The surface this binder covers combines an exposed strand, the loops at either end of it and a neighbouring helical patch rich in hydrophobic side chains. It belongs to a bacterial radical SAM protein, and the sequence shown may be just one domain.

Target sequence: MSVATTLKKSRHIIRMNTSGHGNLIHKRNIIPDLHGLVDAISVSLNGETAEKYFILHRPIFGLKTFDAILDFIRESKRYIPRVYMSTIDLPDNWKPGMPGIDVDACRRIAESLQVEFRLRPYLDAYEET

Starting 80-residue minibinder: QPSLFESLLRLFRILSKEVEVKENNGTITIILKFDDGDTFTVTFDKGDKAKFKEKKPKRSDWATIEIEFDGETVKVPLPL

This is the structural model for those sequences.
Amino acid sequence: MSVATTLKKSRHIIRMNTSGHGNLIHKRNIIPDLHGLVDAISVSLNGETAEKYFILHRPIFGLKTFDAILDFIRESKRYIPRVYMSTIDLPDNWKPGMPGIDVDACRRIAESLQVEFRLRPYLDAYEET
Amino acid sequence: QPSLFESLLRLFRILSKEVEVKENNGTITIILKFDDGDTFTVTFDKGDKAKFKEKKPKRSDWATIEIEFDGETVKVPLPL
Repeated sequence: MSVATTLKKSRHIIRMNTSGHGNLIHKRNIIPDLHGLVDAISVSLNGETAEKYFILHRPIFGLKTFDAILDFIRESKRYIPRVYMSTIDLPDNWKPGMPGIDVDACRRIAESLQVEFRLRPYLDAYEET
Repeated sequence: QPSLFESLLRLFRILSKEVEVKENNGTITIILKFDDGDTFTVTFDKGDKAKFKEKKPKRSDWATIEIEFDGETVKVPLPL
């Protein structure tokens, strides 16, 4: 009569929303371990170049972070059934003096990676990345 | 498909080798211990839906894991 017995009988779906930093965080390729476990993954790429991404995010791992996210997406395609790349529709001067995102450039990146592209509205989306 | 319990254990073992599972009075607790001494705890109560509790504030670089089961969706922040 345990909760574990009830949980063992349940069907489930696991979706993952990430900025794609996991392999940098863990210093290894974690994505093969997600095979057969994660049903869909959405990877945020909020910037069209390494420099733009650094300006917008100030990532701990520095300028290399952008290319690491691209590699994370490529690796995800090998193991996860549904892979999305998402980008915030961030206009220039969304904050005074800050650049926006070239959405068409991001869409072309998703096309080159052969993953589905999701454009997220600006309103509250920035605060989640 | 593995059970939800097995899936959660697999997810947590990606993050850490030190995963503890405790059961007390129908409550299941899963505790992750990271190399830096941080912990993360998930609790499943008897007769209730799964409850996810984070001992540390969510960070912007953490993934959100959405788990859908029994008509409900729960969100678990994990450093993935």

Every structure and every effect on binding described here comes from computation, not experiment.

At the start, the binder's fifth strand pairs with target I13, R15 and N17, while its first helix lies against target H12, I14, I30, D33 and L37. Each round edits the baseline, meaning the best design so far, and is compared with it.

Round 1. Is the S3R, F12L variant predicted to bind worse than the baseline?

Prediction: Yes, far worse. Binder S3, in the opening loop, rests against target K8, while F12 in the first helix has no lasting target contact. The variant cannot be placed reliably on the target, so contacts cannot show which edit is responsible.

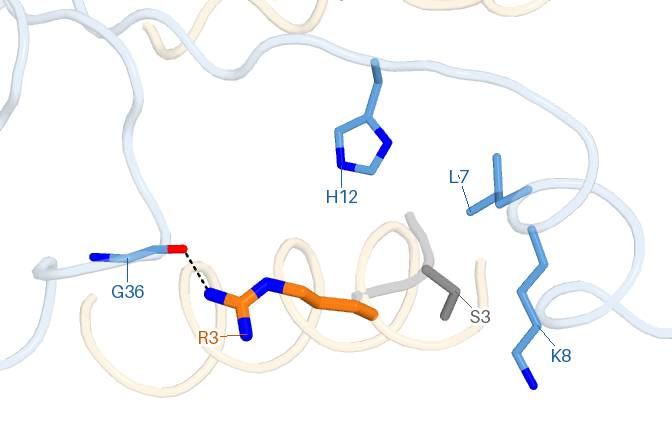
S3R is shown with target L7, K8, H12 and G36, with the old side chain gray, the new one orange and target residues blue. Dashes in these pictures mark polar contacts in a single prediction; the discussion ignores those that don't recur across predictions.

Round 2. Suppose D61Y, T64I and I65L are swapped in. Would that upgrade modelled binding?

Prediction: Yes, an upgrade, and all three edits carry forward. On the binder's pairing strand, position 64 keeps its backbone hydrogen bond with target N17 and position 65 stays against target M16. Loop residue Y61 makes no stable contact. The binder shifts, bringing its L15 and W62 onto target M16 while giving up some helix contacts. Better burial of that methionine may explain the gain.

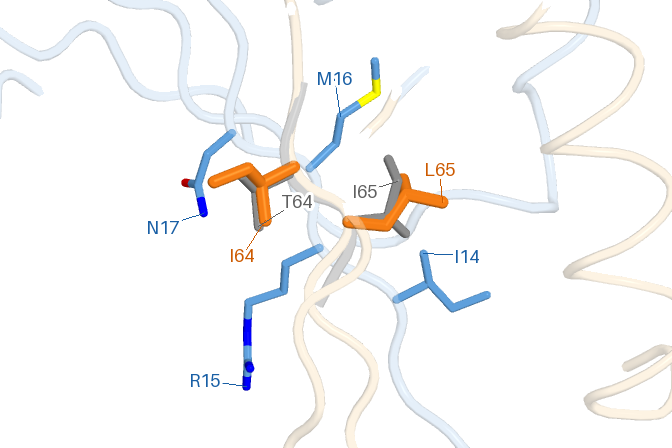
T64I and I65L appear beside target I14, R15, M16 and N17.

Round 3. Could R59A, W62Y and L80P boost predicted affinity?

Prediction: Yes, they likely boost it, and they join the baseline. At binder position 62, tyrosine keeps tryptophan's packing against target G22 and I25, gives up that against M16 and T18, and adds a hydrogen bond to H26. A ring with a polar tip plausibly suits this partly polar site, though the edit is not isolated. In the binder's loops, P80 only grazes target I25, where leucine packed, and position 59 stays off the interface.

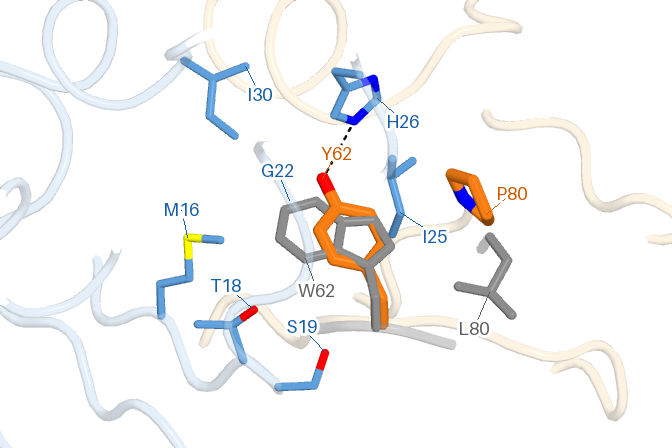
W62Y and L80P are drawn with target M16, T18, G22, I25 and H26.

Round 4. Does the L8I, F69Y variant gain or lose computed affinity?

Prediction: Neither; affinity is about conserved, and the baseline stands. Binder position 8 loses only a glancing touch on target I14, and either ring at position 69 lies against target H12. Binder L11 leaves target V38 without evident cost.

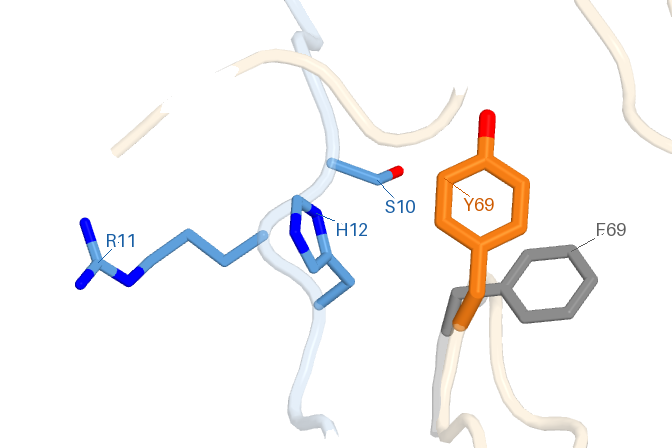
F69Y is shown beside target S10, R11 and H12.

Round 5. Is the S7K, S60P, L78V variant expected to bind worse than the baseline?

Prediction: No, it is roughly equivalent, and the edits are not kept. Binder K7 retains serine's hydrogen bond to target H12 and lays its longer chain against target H12, I14 and L37. Binder Q1 lets go of target H12 and binder L15 of target L34, perhaps cancelling the gain. Positions 60 and 78 remain outside the interface.

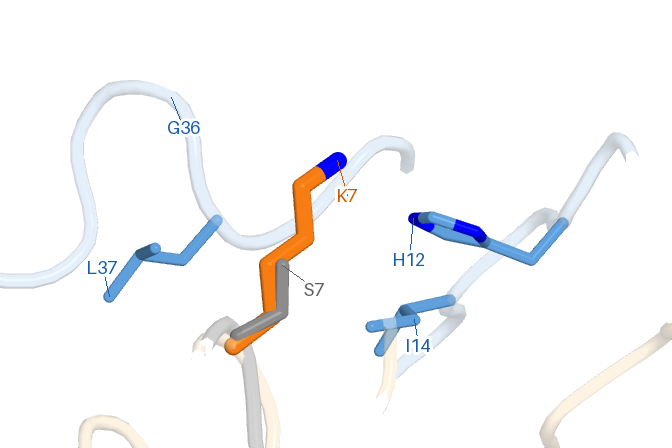
S7K appears with target H12, I14, G36 and L37.

Round 6. Would swapping in I14M, L15E and E66D be an upgrade for predicted binding?

Prediction: No, a large downgrade, with no dependable placement on the target. In the baseline, binder I14 and L15 cover target L34, and binder E66 forms a salt bridge with target R15. Glutamate at 15 would put charge on a hydrophobic patch, and the shorter aspartate at 66 might not reach its partner. Either could contribute.

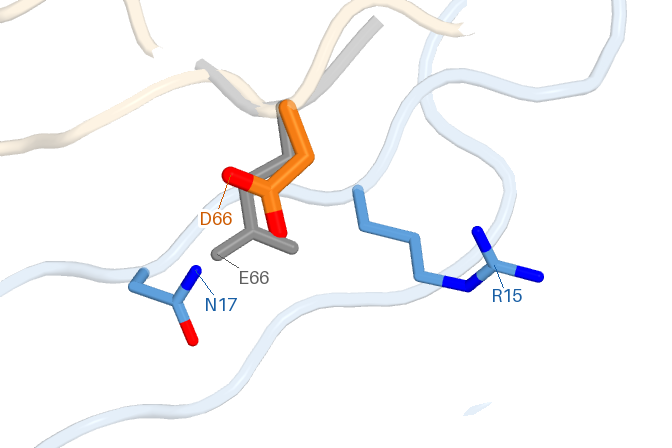
E66D is drawn with target R15 and N17.

Round 7. Could S3K, A63H and E66Q strengthen modelled binding?

Prediction: No, they likely weaken it greatly. Neutral Q66 on the binder still hydrogen-bonds to target N17 but loses both the salt bridge and the backbone pairing with R15. The binder shifts, with its K3 against target K8 and its H63 hydrogen-bonded to target T18, where alanine packed. These contacts apparently cannot make up for a loosened strand.

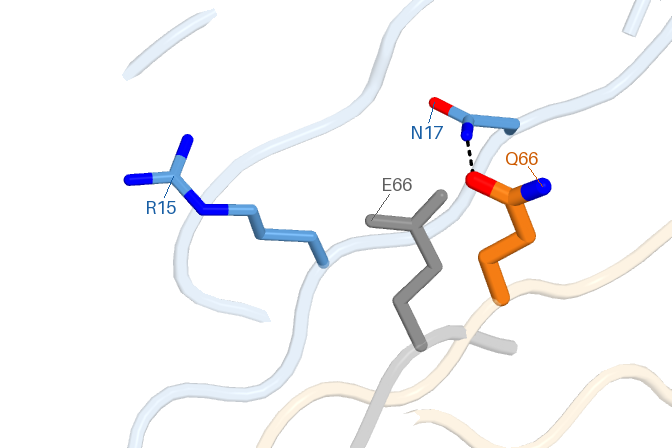
E66Q is shown beside target R15 and N17.

Round 8. Does predicted affinity rise or fall with I14Y, L15S and D70Y?

Prediction: It falls sharply, and the binder sits differently. Its Y14 no longer packs against target D33 and L34, its S15 abandons target M16 and L34, and loop position 70 loses a faint touch on target S10 and R11. Removing the helix's aliphatic anchors is a plausible cause.

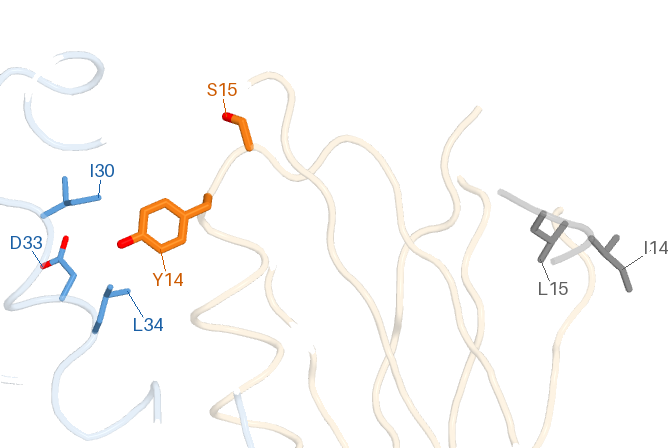
I14Y and L15S appear with target I30, D33 and L34, with the old binder laid onto the new pose.

Round 9. Is the D48G, I67V variant computed to bind worse than the baseline?

Prediction: No, it is better and becomes the baseline. Binder position 48, in the fourth strand, has no lasting target contact either way. The smaller V67 only brushes target I14, against which isoleucine packed, and binder Q1 gains a hydrogen bond to target H12. These small changes do not clearly explain the improvement.

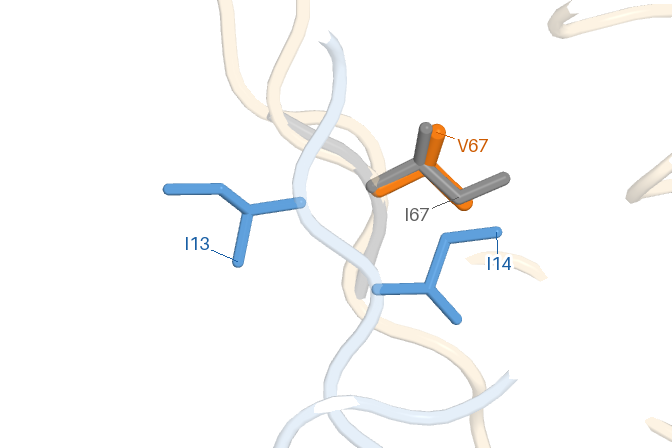
I67V is drawn beside target I13 and I14.

Round 10. Suppose the binder takes P2T, I64R and E68V. Is that an expected upgrade for binding?

Prediction: No, a large downgrade. Binder positions 64 and 68 keep their backbone pairing, but V68 loses glutamate's salt bridge with target R15 and its packing against I13. R64 also adds positive charge to a strand facing the target's arginine, so a poorer charge match may be responsible. Binder position 2 remains peripheral.

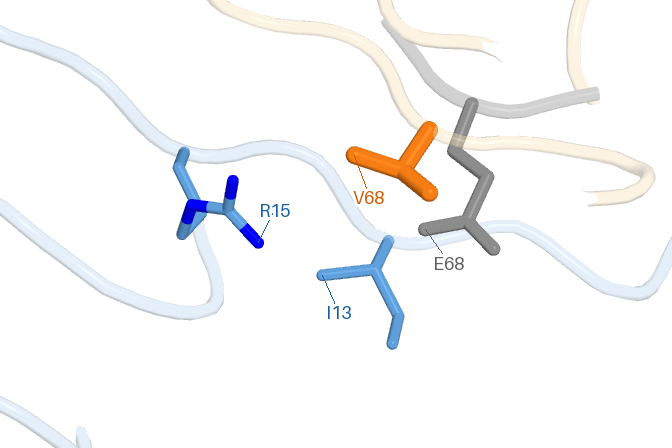
E68V is shown with target I13 and R15.

Round 11. Could S3R and S7K boost computed affinity?

Prediction: No, they likely reduce it. Binder R3 only skims target H12, as serine does. Binder K7 adds packing against target H12 and I14, but Q1 loses its hold on that histidine. A similar trade is neutral in round 5, so the cost may come from S3R or from losing the extra Q1 bond gained since then.

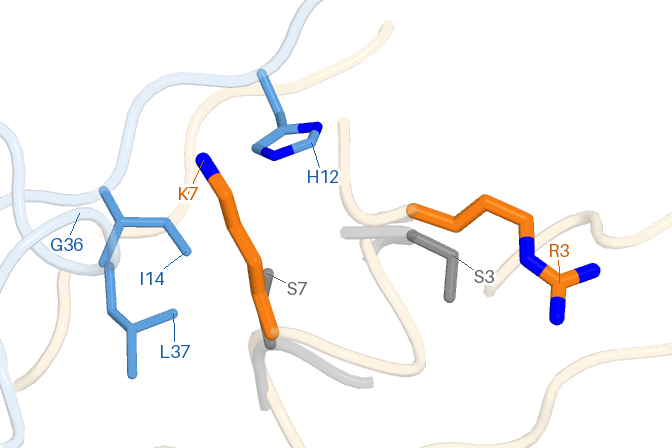
S7K and S3R appear with target H12, I14, G36 and L37.

Round 12. Does the Q1R, L15M, A63L variant gain or lose modelled affinity?

Prediction: It loses a great deal. Binder R1 adds a salt bridge with target D39 but drops the bond to H12's backbone, and binder L63 reaches target M16. Binder M15 picks up target I30 while losing L34 and the hydrogen bond to H26. Crowding around target M16 may unseat the helix despite the new contacts.

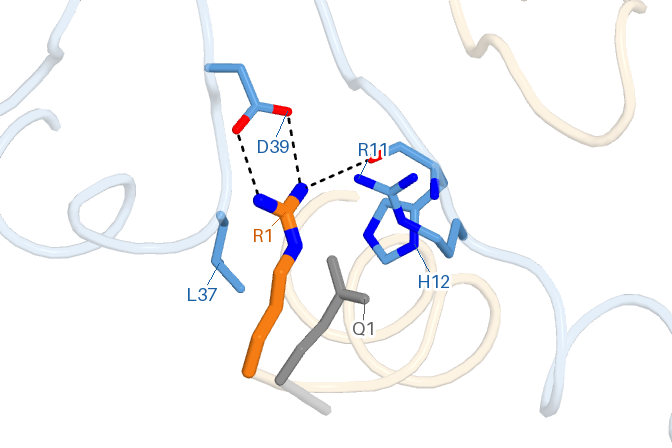
Q1R is drawn with target R11, H12, L37 and D39.

Round 13. Is predicted binding worse with R10K, Y62F and A63I?

Prediction: Yes, far worse. Binder K10 still lies against target L37. Lacking the hydroxyl, binder F62 loses the hydrogen bond to target H26 and moves from G22 and I25 toward N17, T18 and S19. Binder I63 meets target M16 as binder L15 leaves it, which suggests competition for that space.

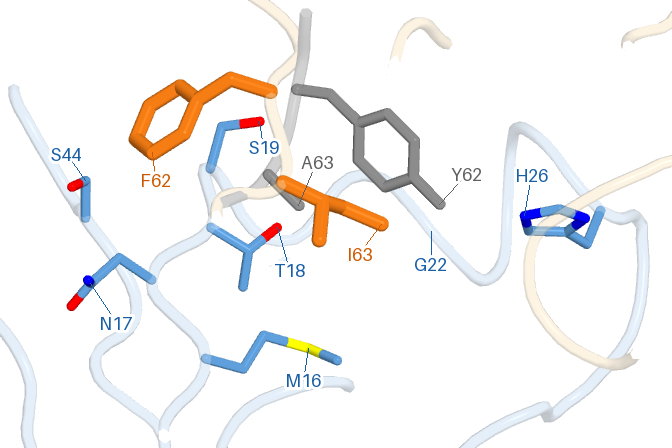
Y62F and A63I are shown with target M16, N17, T18, S19, G22 and H26.

Round 14. Suppose S16H, A63Y and E68Y go in. Would computed binding be upgraded?

Prediction: No, downgraded. Binder Y63 spreads over target M16, T18 and G22 and hydrogen-bonds to H26, while binder L15 loses target H26 and L34. Binder Y68 keeps its packing against target I13 but cannot form the salt bridge with R15. Either loss could matter, whereas loop position 16 gives up only a faint contact.

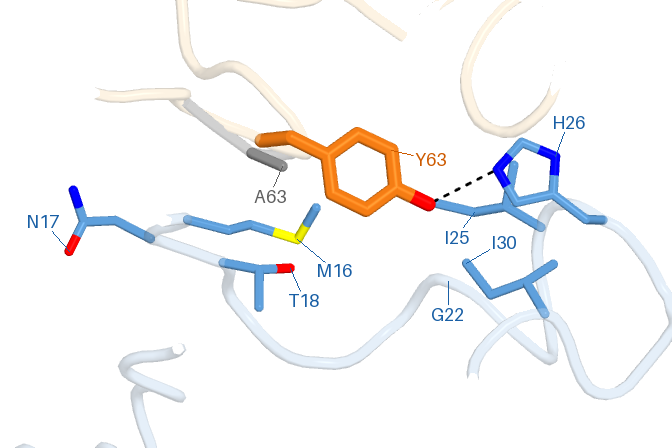
A63Y appears among target M16, T18, G22 and H26.

Round 15. Could A63Y, V67K and P80W tighten predicted binding?

Prediction: No, they likely weaken it greatly. Binder W80 gains packing against target I25, but the binder shifts, position 63 moves from target T18 to N17, and Q1 leaves target H12. Binder K67 merely grazes target I13, and its charge may be unwelcome beside these hydrophobic residues.

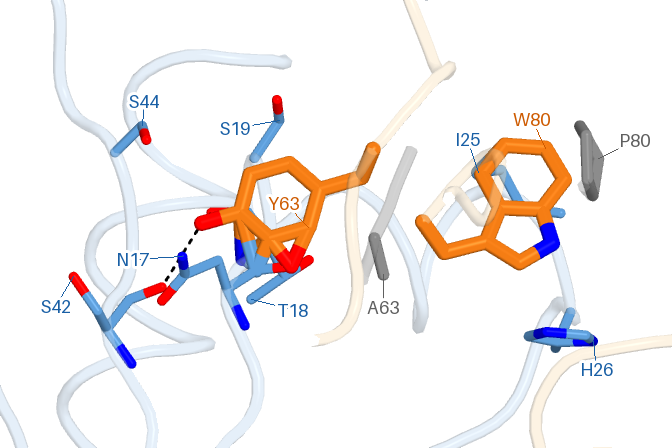
A63Y and P80W are drawn with target N17, T18, I25 and H26.

Round 16. Is the K75Y, V76I variant expected to gain or lose affinity?

Prediction: Neither; it stays about level, and the baseline is unchanged. Both positions lie in the binder's sixth strand and make no lasting target contact before or after. Binder E66 trades its hydrogen bond to target N17 for packing against R15.

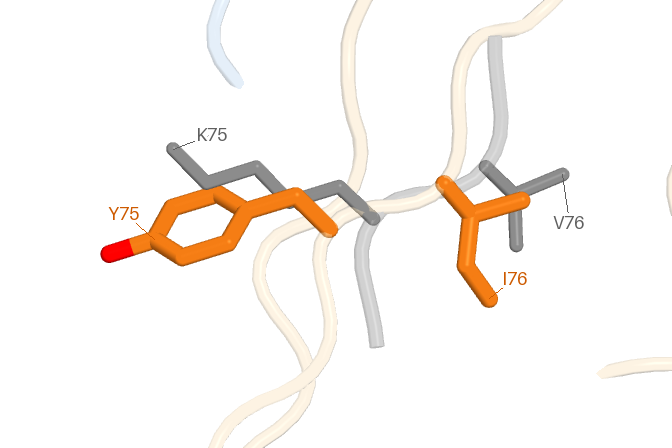
K75Y and V76I are shown with no target residue close enough to draw.

Round 17. Is the R10W, A63Y, F69Q variant modelled as a weaker binder than the baseline?

Prediction: Yes, much weaker. Binder W10 scarcely reaches target L37, where arginine packed, while Q69 gains a hydrogen bond to target S10. Binder Y63 bonds to target H26, and binder L15 loses target M16, H26 and L34. The large ring may be displacing the helix.

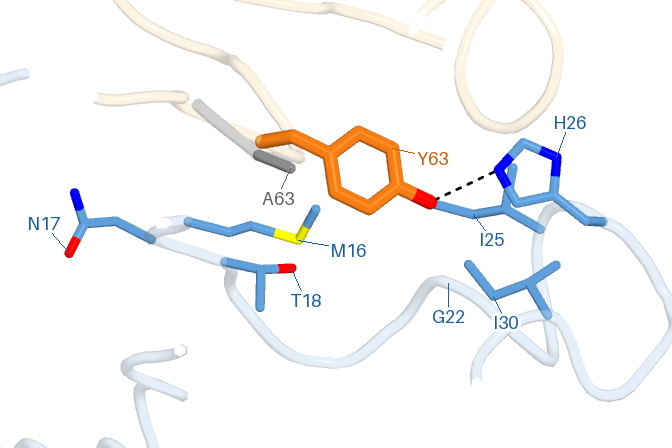
A63Y is shown with target M16, G22, H26 and I30.

Round 18. Would I14Y, Y62N and I64L upgrade predicted binding?

Prediction: No, they are a large downgrade. Binder N62 keeps contact with target T18 and I25 but loses S19, G22 and H26, probably because asparagine cannot span the site as a ring does. Binder Y14 loses target L34, and the binder shifts, although its L64 still pairs with target N17.

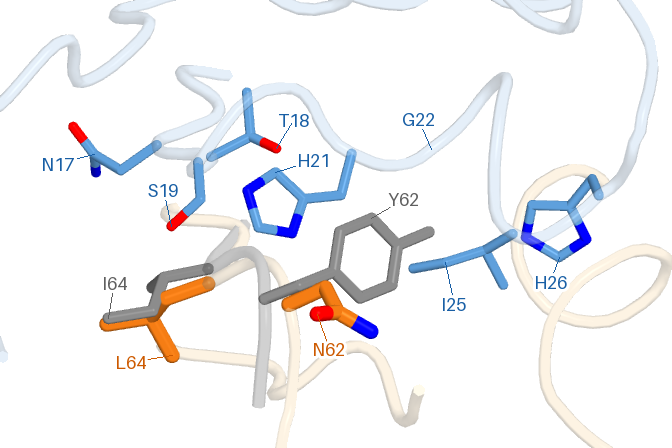
Y62N and I64L appear with target N17, T18, S19, G22, I25 and H26.

The best design overall comes from round 9 and is predicted to bind far better than the start. It carries D48G, R59A, D61Y, W62Y, T64I, I65L, I67V and L80P.

Final sequence: QPSLFESLLRLFRILSKEVEVKENNGTITIILKFDDGDTFTVTFDKGGKAKFKEKKPKASYYAILEVEFDGETVKVPLPP

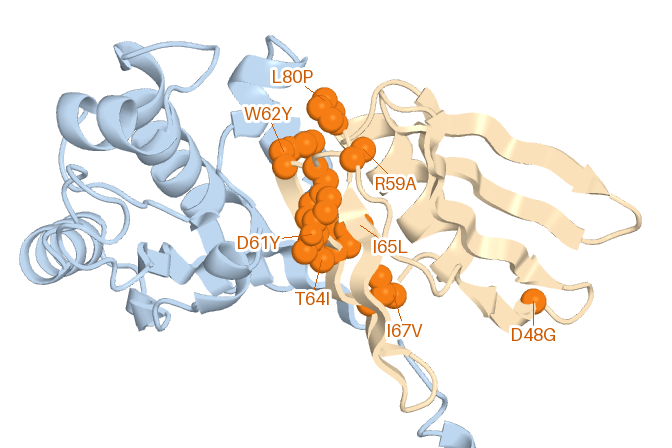
The whole final complex shows the target in pale blue and the binder in pale orange, with side chains that differ from the start as orange spheres.

The predictions favor a binder that pairs a strand with target I13, R15, N17 and S19 and sets a helix on the adjacent hydrophobic patch. Because the edits come in groups, preferences at single positions are inferences. On the binder's strand, the favored pattern is glutamate at 66 and 68 for target R15, leucine at 65 for target M16, a small alanine at 63, and tyrosine at 62 to cover target G22 and I25 and bond to H26. On the helix, it is aliphatic side chains at 11, 14 and 15, covering target I14, M16, L34, L37 and V38. Polar Q1 and S7 on the binder hold target H12.

The predictions disfavor designs that enlarge binder position 63, replace I14 or L15, give up either glutamate, exchange Y62 for phenylalanine or asparagine, or put a positive charge at position 3. New contacts seldom appear to repay the loss of the salt bridges to target R15 or of the binder's leucine packing against target M16.